Biochemist: Which surface does this minibinder cover? The target is a chalcone isomerase domain-containing protein from Alteromonadaceae.

Target sequence: MKLAWTTGLLYSLAAGTGMANEVIPEPVQAVVQEAKVVGKARYSYLFWDIYDAHLFASQGKWLADRPFALSLTYLRDFDGSDIASRSIKEMREQGLDNAELHSRWLQQMEALFPDVVAQDTIVGLVTENRVTRFYHNGEWLGDVEDPAFATWFFNIWLGPNTSEPEFRAELLQQE

Starting binder: QARHELKFKSPEERRRFYEALRDAADRGLSDDEAADAFDRVRDAAIEANGTDDPEIRDEAYFAAELARKFPDDLLDYLRRQ

Computed backbone of the complex, before any changes:
């Protein structure tokens, strides 16, 4: 009995899949015209790596007054309420000195943000109308309509007064 | 390596904080015992920082929670010091 080994099962299933790490989330493509990666950076706190970030904008050029998206892929598990509280803390440190906005936006983020596990992705995107939309692993979480929220929230990473200026430079590809 | 350090009022307070964390981690406690030890380290770090600055207090709390949840990274860091 001879075993004929056929070569007719050539299958290139994995060619090009998983090889590129610059996949643009579908919700981003729907809102950001000609979306491309602007840059990427890893956020670390002390000796813990926390998440990987990707910034998407039209033609890979970030303009604060135009649509863009920030994708955070978490490397560790976090409670959504802690993510919300930390976000308010970072906004406050950048000069958001309005207790009513602190309380309102904290409540909105606590209602929207899920608990995350390692490898979960949270996408925040800013629409043409300056609405902030959130997604968890591609699933829509909700919107924050206030245009001021879009400014203060994304200034955490992209603002001139960010607590992480080297992270910002990497995310914007500024050398 | 740490990319970002807690703000402390003095280098002595920073050293005490990290030494307390290392002592807790090196005792080889169970997960429940480690959690209690890291809570005590958090409280010591808050006291060492003078306690009235909410920014420093929040950072010490966050660091203690990370150390409790993810002790191996802390141990690796401390062994390189």
């Amino acid at each position: 009995m001879k075993l004929a080994w056929t070569t007719g099962l050539l299958y290139s299933l994995a060619a090009g899949t998983g090889m590129a790490n610059e996949v643009i989330p579908e919700p981003v493509q729907a809102v950001v015209q000609e979306a491309k990666v602007v840059g990427k950076a890893r956020y670390s706190y002390l000796f813990w790596d926390i998440y990987d970030a990707h910034l998407f904008a039209s033609q890979g050029k970030w303009l604060a007054d135009r649509p863009f998206a920030l994708s955070l892929t978490y490397l560790r598990d976090f409670d959504g309420s802690d993510i919300a509280s930390r976000s308010i803390k970072e906004m406050r440190e950048q000069g958001l000195d309005n207790a009513e906005l602190h309380s309102r936006w904290l409540q909105q983020m606590e209602a929207l943000f899920p608990d995350v596990v390692a490898q979960d992705t949270i996408v925040g995107l800013v629409t043409e109308n300056r609405v902030t939309r959130f997604y968890h692993n591609g699933e829509w979480l909700g919107d924050v309509e206030d245009p001021a929220f879009a400014t203060w929230f994304f200034n955490i990473w992209l603002g001139p007064n960010t607590s992480e200026p080297e992270f910002r430079a990497e995310l914007l590809q500024q050398e | 390596q740490a990319r970002h350090e807690l703000k402390f009022k003095s280098p002595e307070e920073r050293r005490r904080f990290y030494e307390a964390l290392r002592d807790a981690a090196d005792r080889g406690l169970s997960d429940d015992e480690a959690a209690d030890a890291f809570d005590r380290v958090r409280d010591a770090a808050i006291e060492a920082n003078g306690t009235d600055d909410p920014e420093i207090r929040d950072e010490a709390y966050f660091a203690a929670e990370l150390a409790r949840k993810f002790p191996d990274d802390l141990l690796d860091y401390l062994r390189r010091q």

Structural biologist: It covers a hydrophobic stretch of the target, Tyr45, Leu46, Phe47 and Trp48, flanked by a loop bearing Arg76 and Phe78 and a charged helix with Arg86, Lys89 and Glu93. Every structure here is modelled, and every verdict on binding is a prediction drawn from those models.

Biochemist: What happens with F62M, in the binder's third helix?

Structural biologist: Phe62 rests against the target's Tyr45 and Arg86. The swap makes little difference in silico, so the parent sequence, our best so far, stays. Met62 keeps Tyr45 but leaves Arg86, and the binder shifts, breaking its Glu59 salt bridge to Arg86. Covering Tyr45 may be enough here.

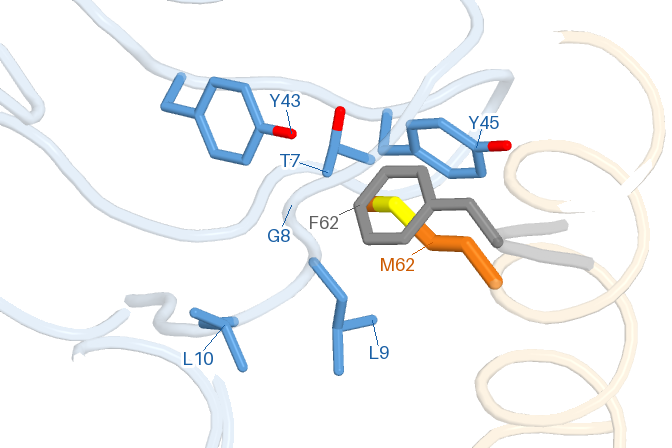
F62M near target Tyr43 and Tyr45, with the old side chain gray, the new one orange and target residues blue. Each close-up shows one of several predicted models, with close polar atoms joined by dashes; a bond that most other predictions lack is treated as absent in the text.

Biochemist: And K69D with D73S?

Structural biologist: Lys69, in helix three, grazes the target's Asp77; Asp73, in helix four, lies against Trp48 and pairs with Arg76. This variant underperforms in silico and has no reliable placement. Losing the salt bridge or putting an acid near Asp77 could each be responsible.

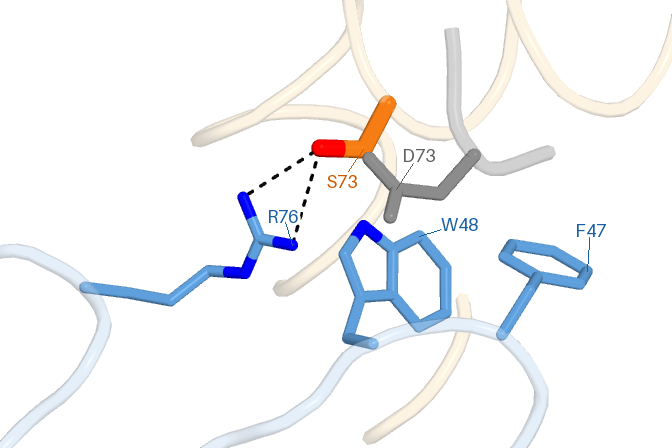
D73S with target Phe47, Trp48 and Arg76.

Biochemist: What about L74F?

Structural biologist: Leu74, in helix four, contacts the target's Phe47. The prediction is about level, and the parent sequence stays. The variant's placement is uncertain, so I cannot say whether the rings meet.

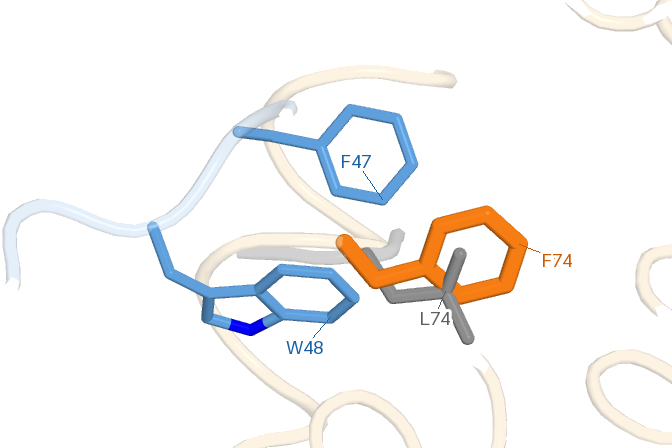
L74F with target Phe47 and Trp48.

Biochemist: How does A2Y with D73V fare?

Structural biologist: Ala2, in the opening loop, has no regular partner, while Asp73 meets the target's Trp48 and Arg76. The modelled interface deteriorates, with no trustworthy docking. Valine, like serine, cannot pair with arginine, which implicates Asp73, though neither variant changes it alone.

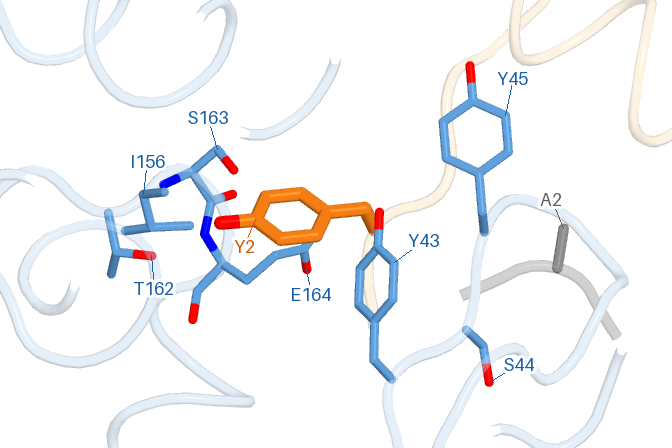
A2Y laid onto the earlier design's pose, near target Tyr45, Ser163 and Glu164.

Biochemist: What of E59N and A67E, both in helix three?

Structural biologist: Glu59 lies against the target's Tyr45, hydrogen-bonds to it and forms salt bridges with Arg86 and Lys89. Ala67 touches Trp48. The pair underperforms in silico, and its position is unresolved. Asparagine gives up the charge, while glutamate brings one beside a largely nonpolar ring; either might hurt.

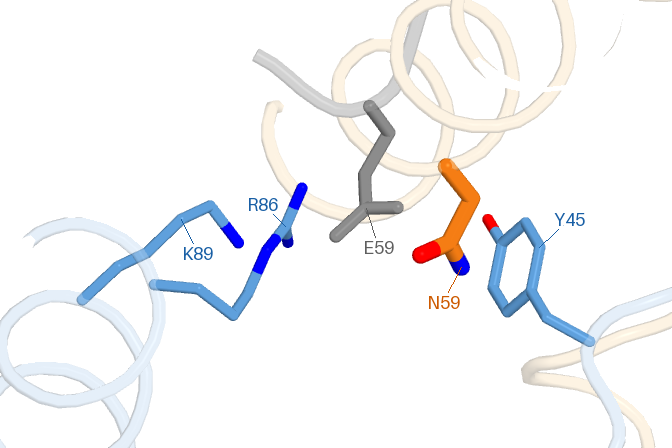
E59N with target Tyr45, Arg86 and Lys89.

Biochemist: And P54E?

Structural biologist: Pro54, early in helix three, makes no consistent target contact. The modelled interface improves greatly, and this becomes the parent sequence. Glu54 only brushes the target's Arg92, but the binder moves: its His4 trades a hydrogen bond to Glu164 for one to Glu93 and meets Ser163. Charge attraction or a freer backbone may help, although the contacts hardly explain so large a gain.

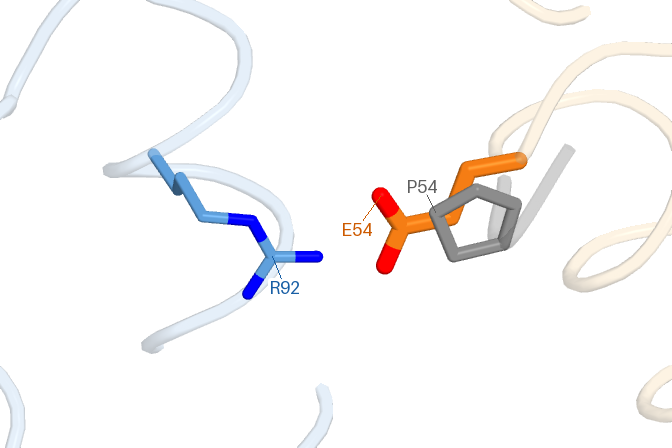
P54E with target Arg92.

Biochemist: What do A2S and F70W do?

Structural biologist: Ala2 now grazes the target's Ser163. Phe70, in the loop before helix four, nestles among Trp48, Arg76 and Phe78, with a backbone hydrogen bond to Trp48. Against the new parent sequence, the variant underperforms in silico. Ser2 has no regular contact. Trp70 keeps the hydrogen bond and Arg76, but exchanges packing against Trp48 and Phe78 for Asp77. The shifted binder also loses its His4 bond to Glu93 and an Asp58 salt bridge to Arg92. The larger ring may fit poorly, though Ser2 could contribute.

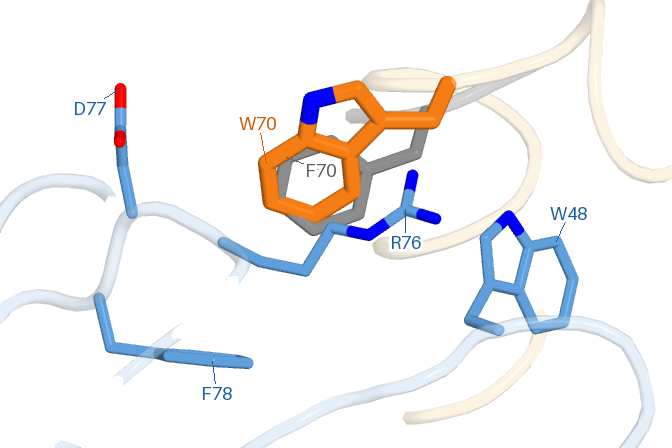
F70W with target Trp48, Arg76, Asp77 and Phe78.

Biochemist: How about Y18M, in the first helix?

Structural biologist: Tyr18 leans on the target's Phe47. The modelled interface holds steady, and the swap is not kept. Met18 reaches the same ring, suggesting that a flexible nonpolar chain serves as well. Binder Glu59 also comes near the target's acidic Glu90.

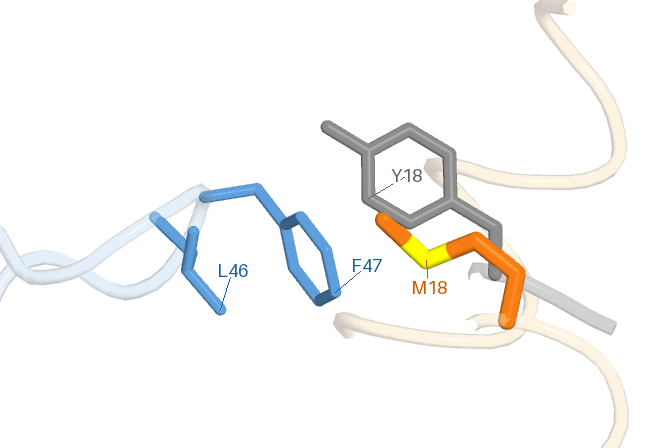
Y18M with target Leu46 and Phe47.

Biochemist: And E55Q with F62V?

Structural biologist: Glu55, in helix three, sits near the target's similarly charged Glu93, and Phe62 covers Tyr45 and Arg86. The result in silico is a draw, leaving the parent sequence in place. Gln55 has no lasting contact and Val62 retains only Tyr45. Salt bridges from binder Asp58 to Arg92 and Glu59 to Lys89 disappear, perhaps offsetting the relief from repulsion. Again, position 62 seems not to need a ring.

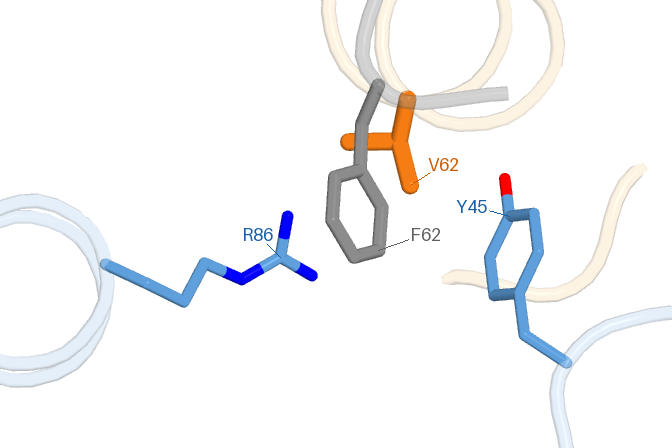
F62V with target Tyr45 and Arg86.

Biochemist: What follows from L66Y and A67L?

Structural biologist: Leu66, in helix three, fits among the target's Tyr45, Trp48 and Phe78, with Ala67 against Trp48. The modelled interface deteriorates sharply, and no dependable arrangement emerges. Both swaps add bulk to a close fit, so crowding is plausible, but I cannot separate their effects.

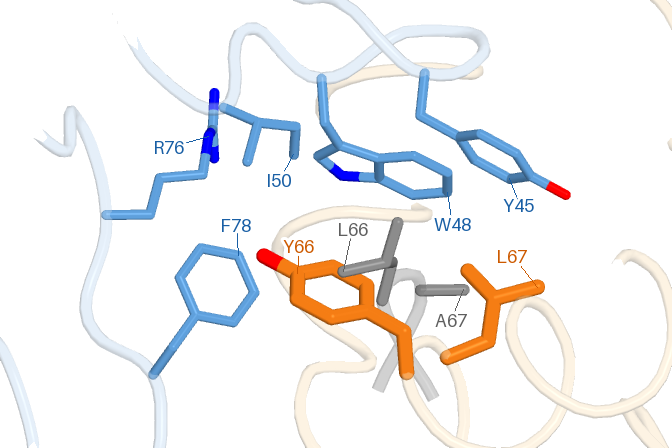
L66Y and A67L laid onto the earlier design's pose, with target Tyr45, Trp48, Ile50 and Phe78.

Biochemist: What about A45F with L75Y?

Structural biologist: Neither the binder's Ala45, in helix two, nor Leu75, in helix four, regularly touches the target. This variant outperforms in silico, and both swaps join the parent sequence. Binder Phe45 skims the target's Tyr45 and Leu46, while Tyr75 stays clear. The binder resettles, with Leu6 reaching Phe47 as Tyr18 leaves it, and His4 releasing Glu93 and Ser163. Better nonpolar seating may explain the gain, but neither swap can take the credit alone.

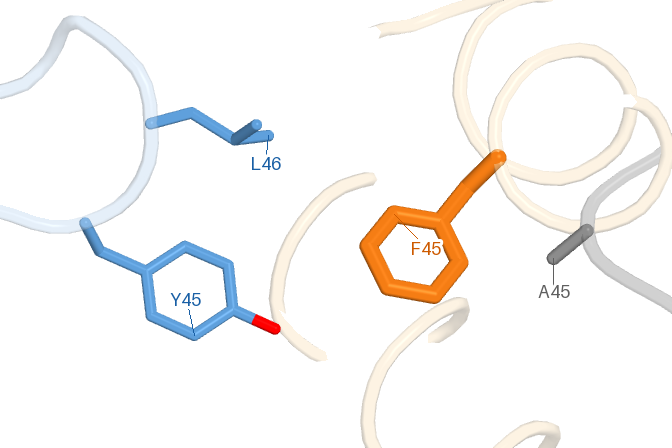
Binder swap A45F with target Tyr45 and Leu46.

Biochemist: And E59D with L74V?

Structural biologist: Glu59 engages the target's Tyr45, Arg86 and Lys89, and Leu74 meets Phe47. The variant underperforms badly in silico. Asp59 keeps only a backbone hydrogen bond to Tyr45, while Val74 touches Phe47 and Trp48. In the shifted binder, Leu21 replaces Leu6 at Phe47 and Glu54 pairs with Arg92. Aspartate has the same charge as glutamate but is probably too short for the salt bridges, although Val74 may share the blame.

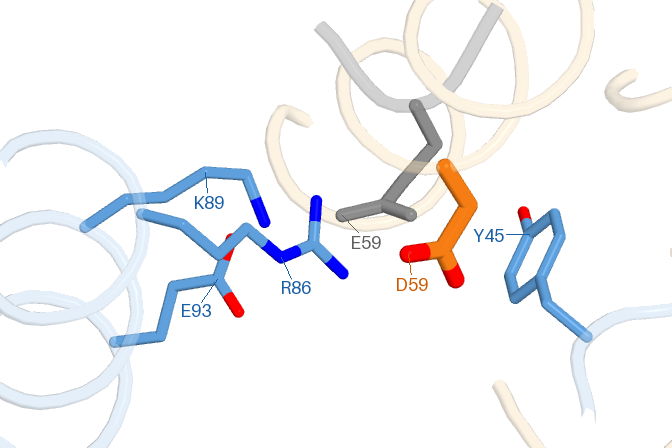
E59D with target Tyr45, Arg86, Lys89 and Glu93.

Biochemist: Does R3Q change anything?

Structural biologist: Arg3, in the opening loop, has no stable partner in this parent sequence. The modelled interface is essentially unchanged, so the swap is set aside. Gln3 is equally detached, which probably explains why the charge matters little.

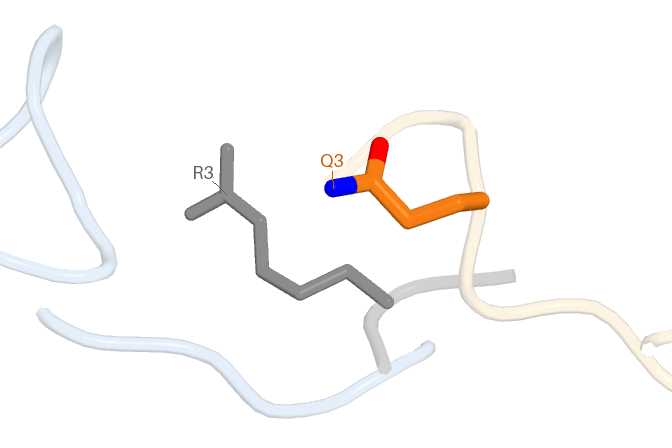
R3Q, with no target residue close enough to draw.

Biochemist: What happens with E59R and A63L?

Structural biologist: Glu59 holds the target's Tyr45, Arg86 and Lys89; Ala63, one turn along, lightly touches Tyr45, Leu46 and Trp48. The modelled interface deteriorates severely. Arg59 retains just the backbone bond to Tyr45, and Leu63 presses against Tyr45 and Trp48. The binder moves, separating Leu6 from Phe47 and Lys69 from the backbone of Asp77. A positive charge probably suits that basic patch poorly, and leucine may add crowding.

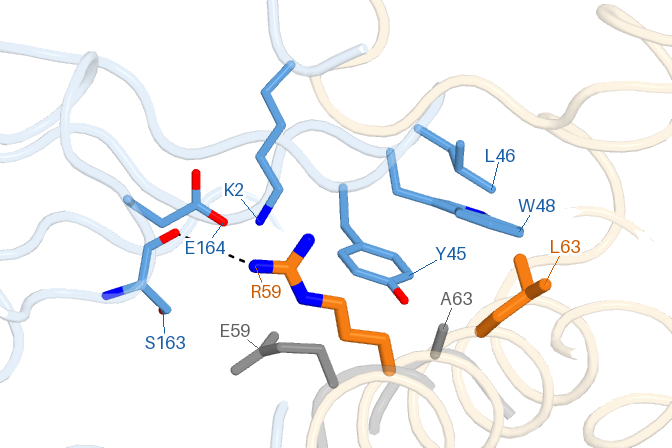
E59R and A63L near target Tyr45, Leu46 and Trp48.

Biochemist: And F70Y?

Structural biologist: Phe70 sits among the target's Trp48, Arg76 and Phe78. With just an added hydroxyl, the variant underperforms in silico by a wide margin. Tyr70 keeps Arg76 and the backbone bond to Trp48, and hydrogen-bonds to the backbone of Asp77, but stops packing against Trp48 and Phe78. The binder shifts, gaining contacts from Glu55 to Lys89 and Phe62 to Phe78, while Leu6 and Asp73 leave Phe47. As with tryptophan, a larger, more polar ring seems unable to sit where phenylalanine does.

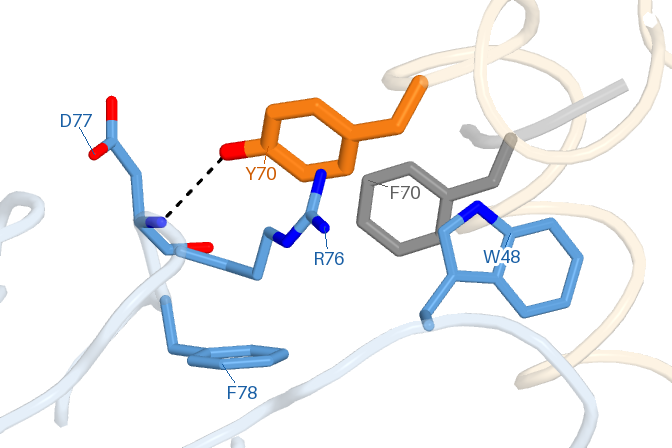
F70Y with target Trp48, Arg76, Asp77 and Phe78.

Biochemist: How does Y77V do?

Structural biologist: Tyr77, in helix four, lies against the target's Phe47. Here the modelled interface deteriorates. Val77 still touches that ring, and binder Tyr18 and Leu21 join it as Leu6 leaves. Valine probably covers it less well, and its branched side chain is also less suited to a helix.

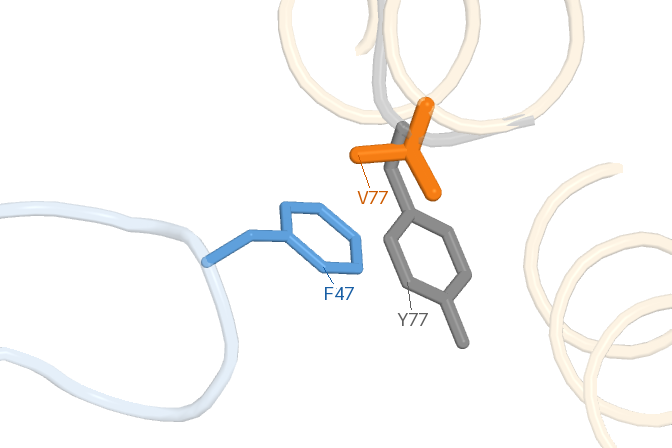
Y77V with target Phe47.

Biochemist: And H4M?

Structural biologist: His4, in the opening loop, now just grazes the target's Leu46. The swap underperforms in silico. Met4 settles against Tyr45 and Leu46, and the binder shifts: Tyr18 replaces Leu6 at Phe47, and Asp58 pairs with Arg92. Those contacts do not clearly explain the decline.

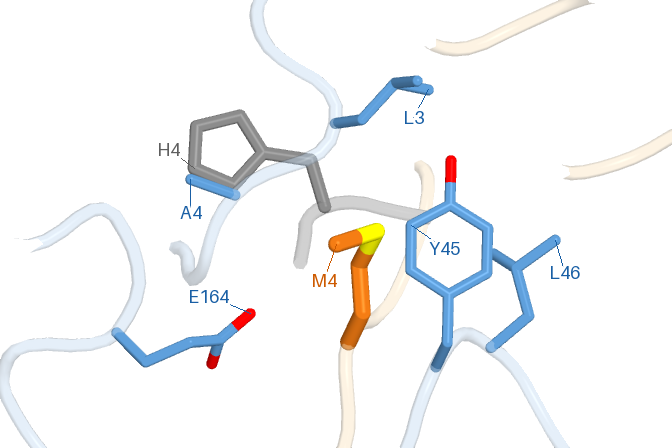
H4M near target Tyr45, Leu46 and Glu164.

Biochemist: Which design comes out best overall?

Structural biologist: The one carrying A45F, P54E and L75Y. It far outperforms the start in silico, with a confidently modelled interface.

Final binder: QARHELKFKSPEERRRFYEALRDAADRGLSDDEAADAFDRVRDAFIEANGTDDEEIRDEAYFAAELARKFPDDLYDYLRRQ

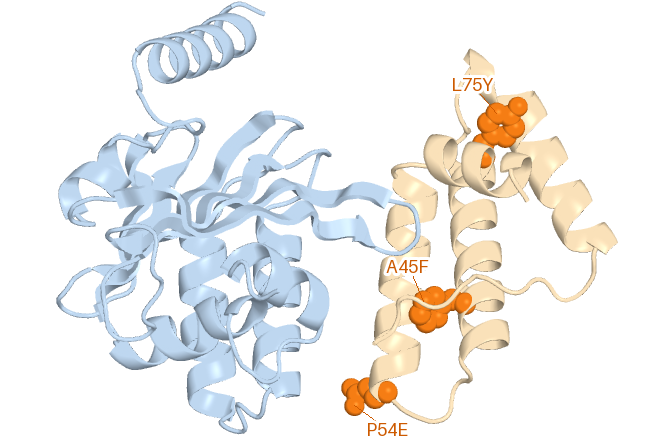
The final complex, with the target pale blue, the binder pale orange and side chains that differ from the start as orange spheres.

Biochemist: So what does this target want from a binder?

Structural biologist: The predictions favor a snug nonpolar fit around its aromatic residues. On the binder, that means Leu66 and a small Ala67 against Trp48, Phe70 between Trp48 and Phe78, and Leu6, Leu74 and Tyr77 around Phe47. They also favor acids facing the target's basic residues: Glu59, long enough to reach Arg86 and Lys89, and Asp73 beside Arg76. The evidence for positions 59, 66, 67 and 73 comes only from paired swaps.

Binder positions 18 and 62 tolerate the other nonpolar side chains tried. The gains arise outside the central contacts, from Glu54 and from Phe45 with Tyr75. The models argue against shortening or reversing the acid at 59, removing the one at 73, adding bulk at 66 and 67 together, using methionine at 4 or valine at 77, and giving position 70 a larger or more polar ring.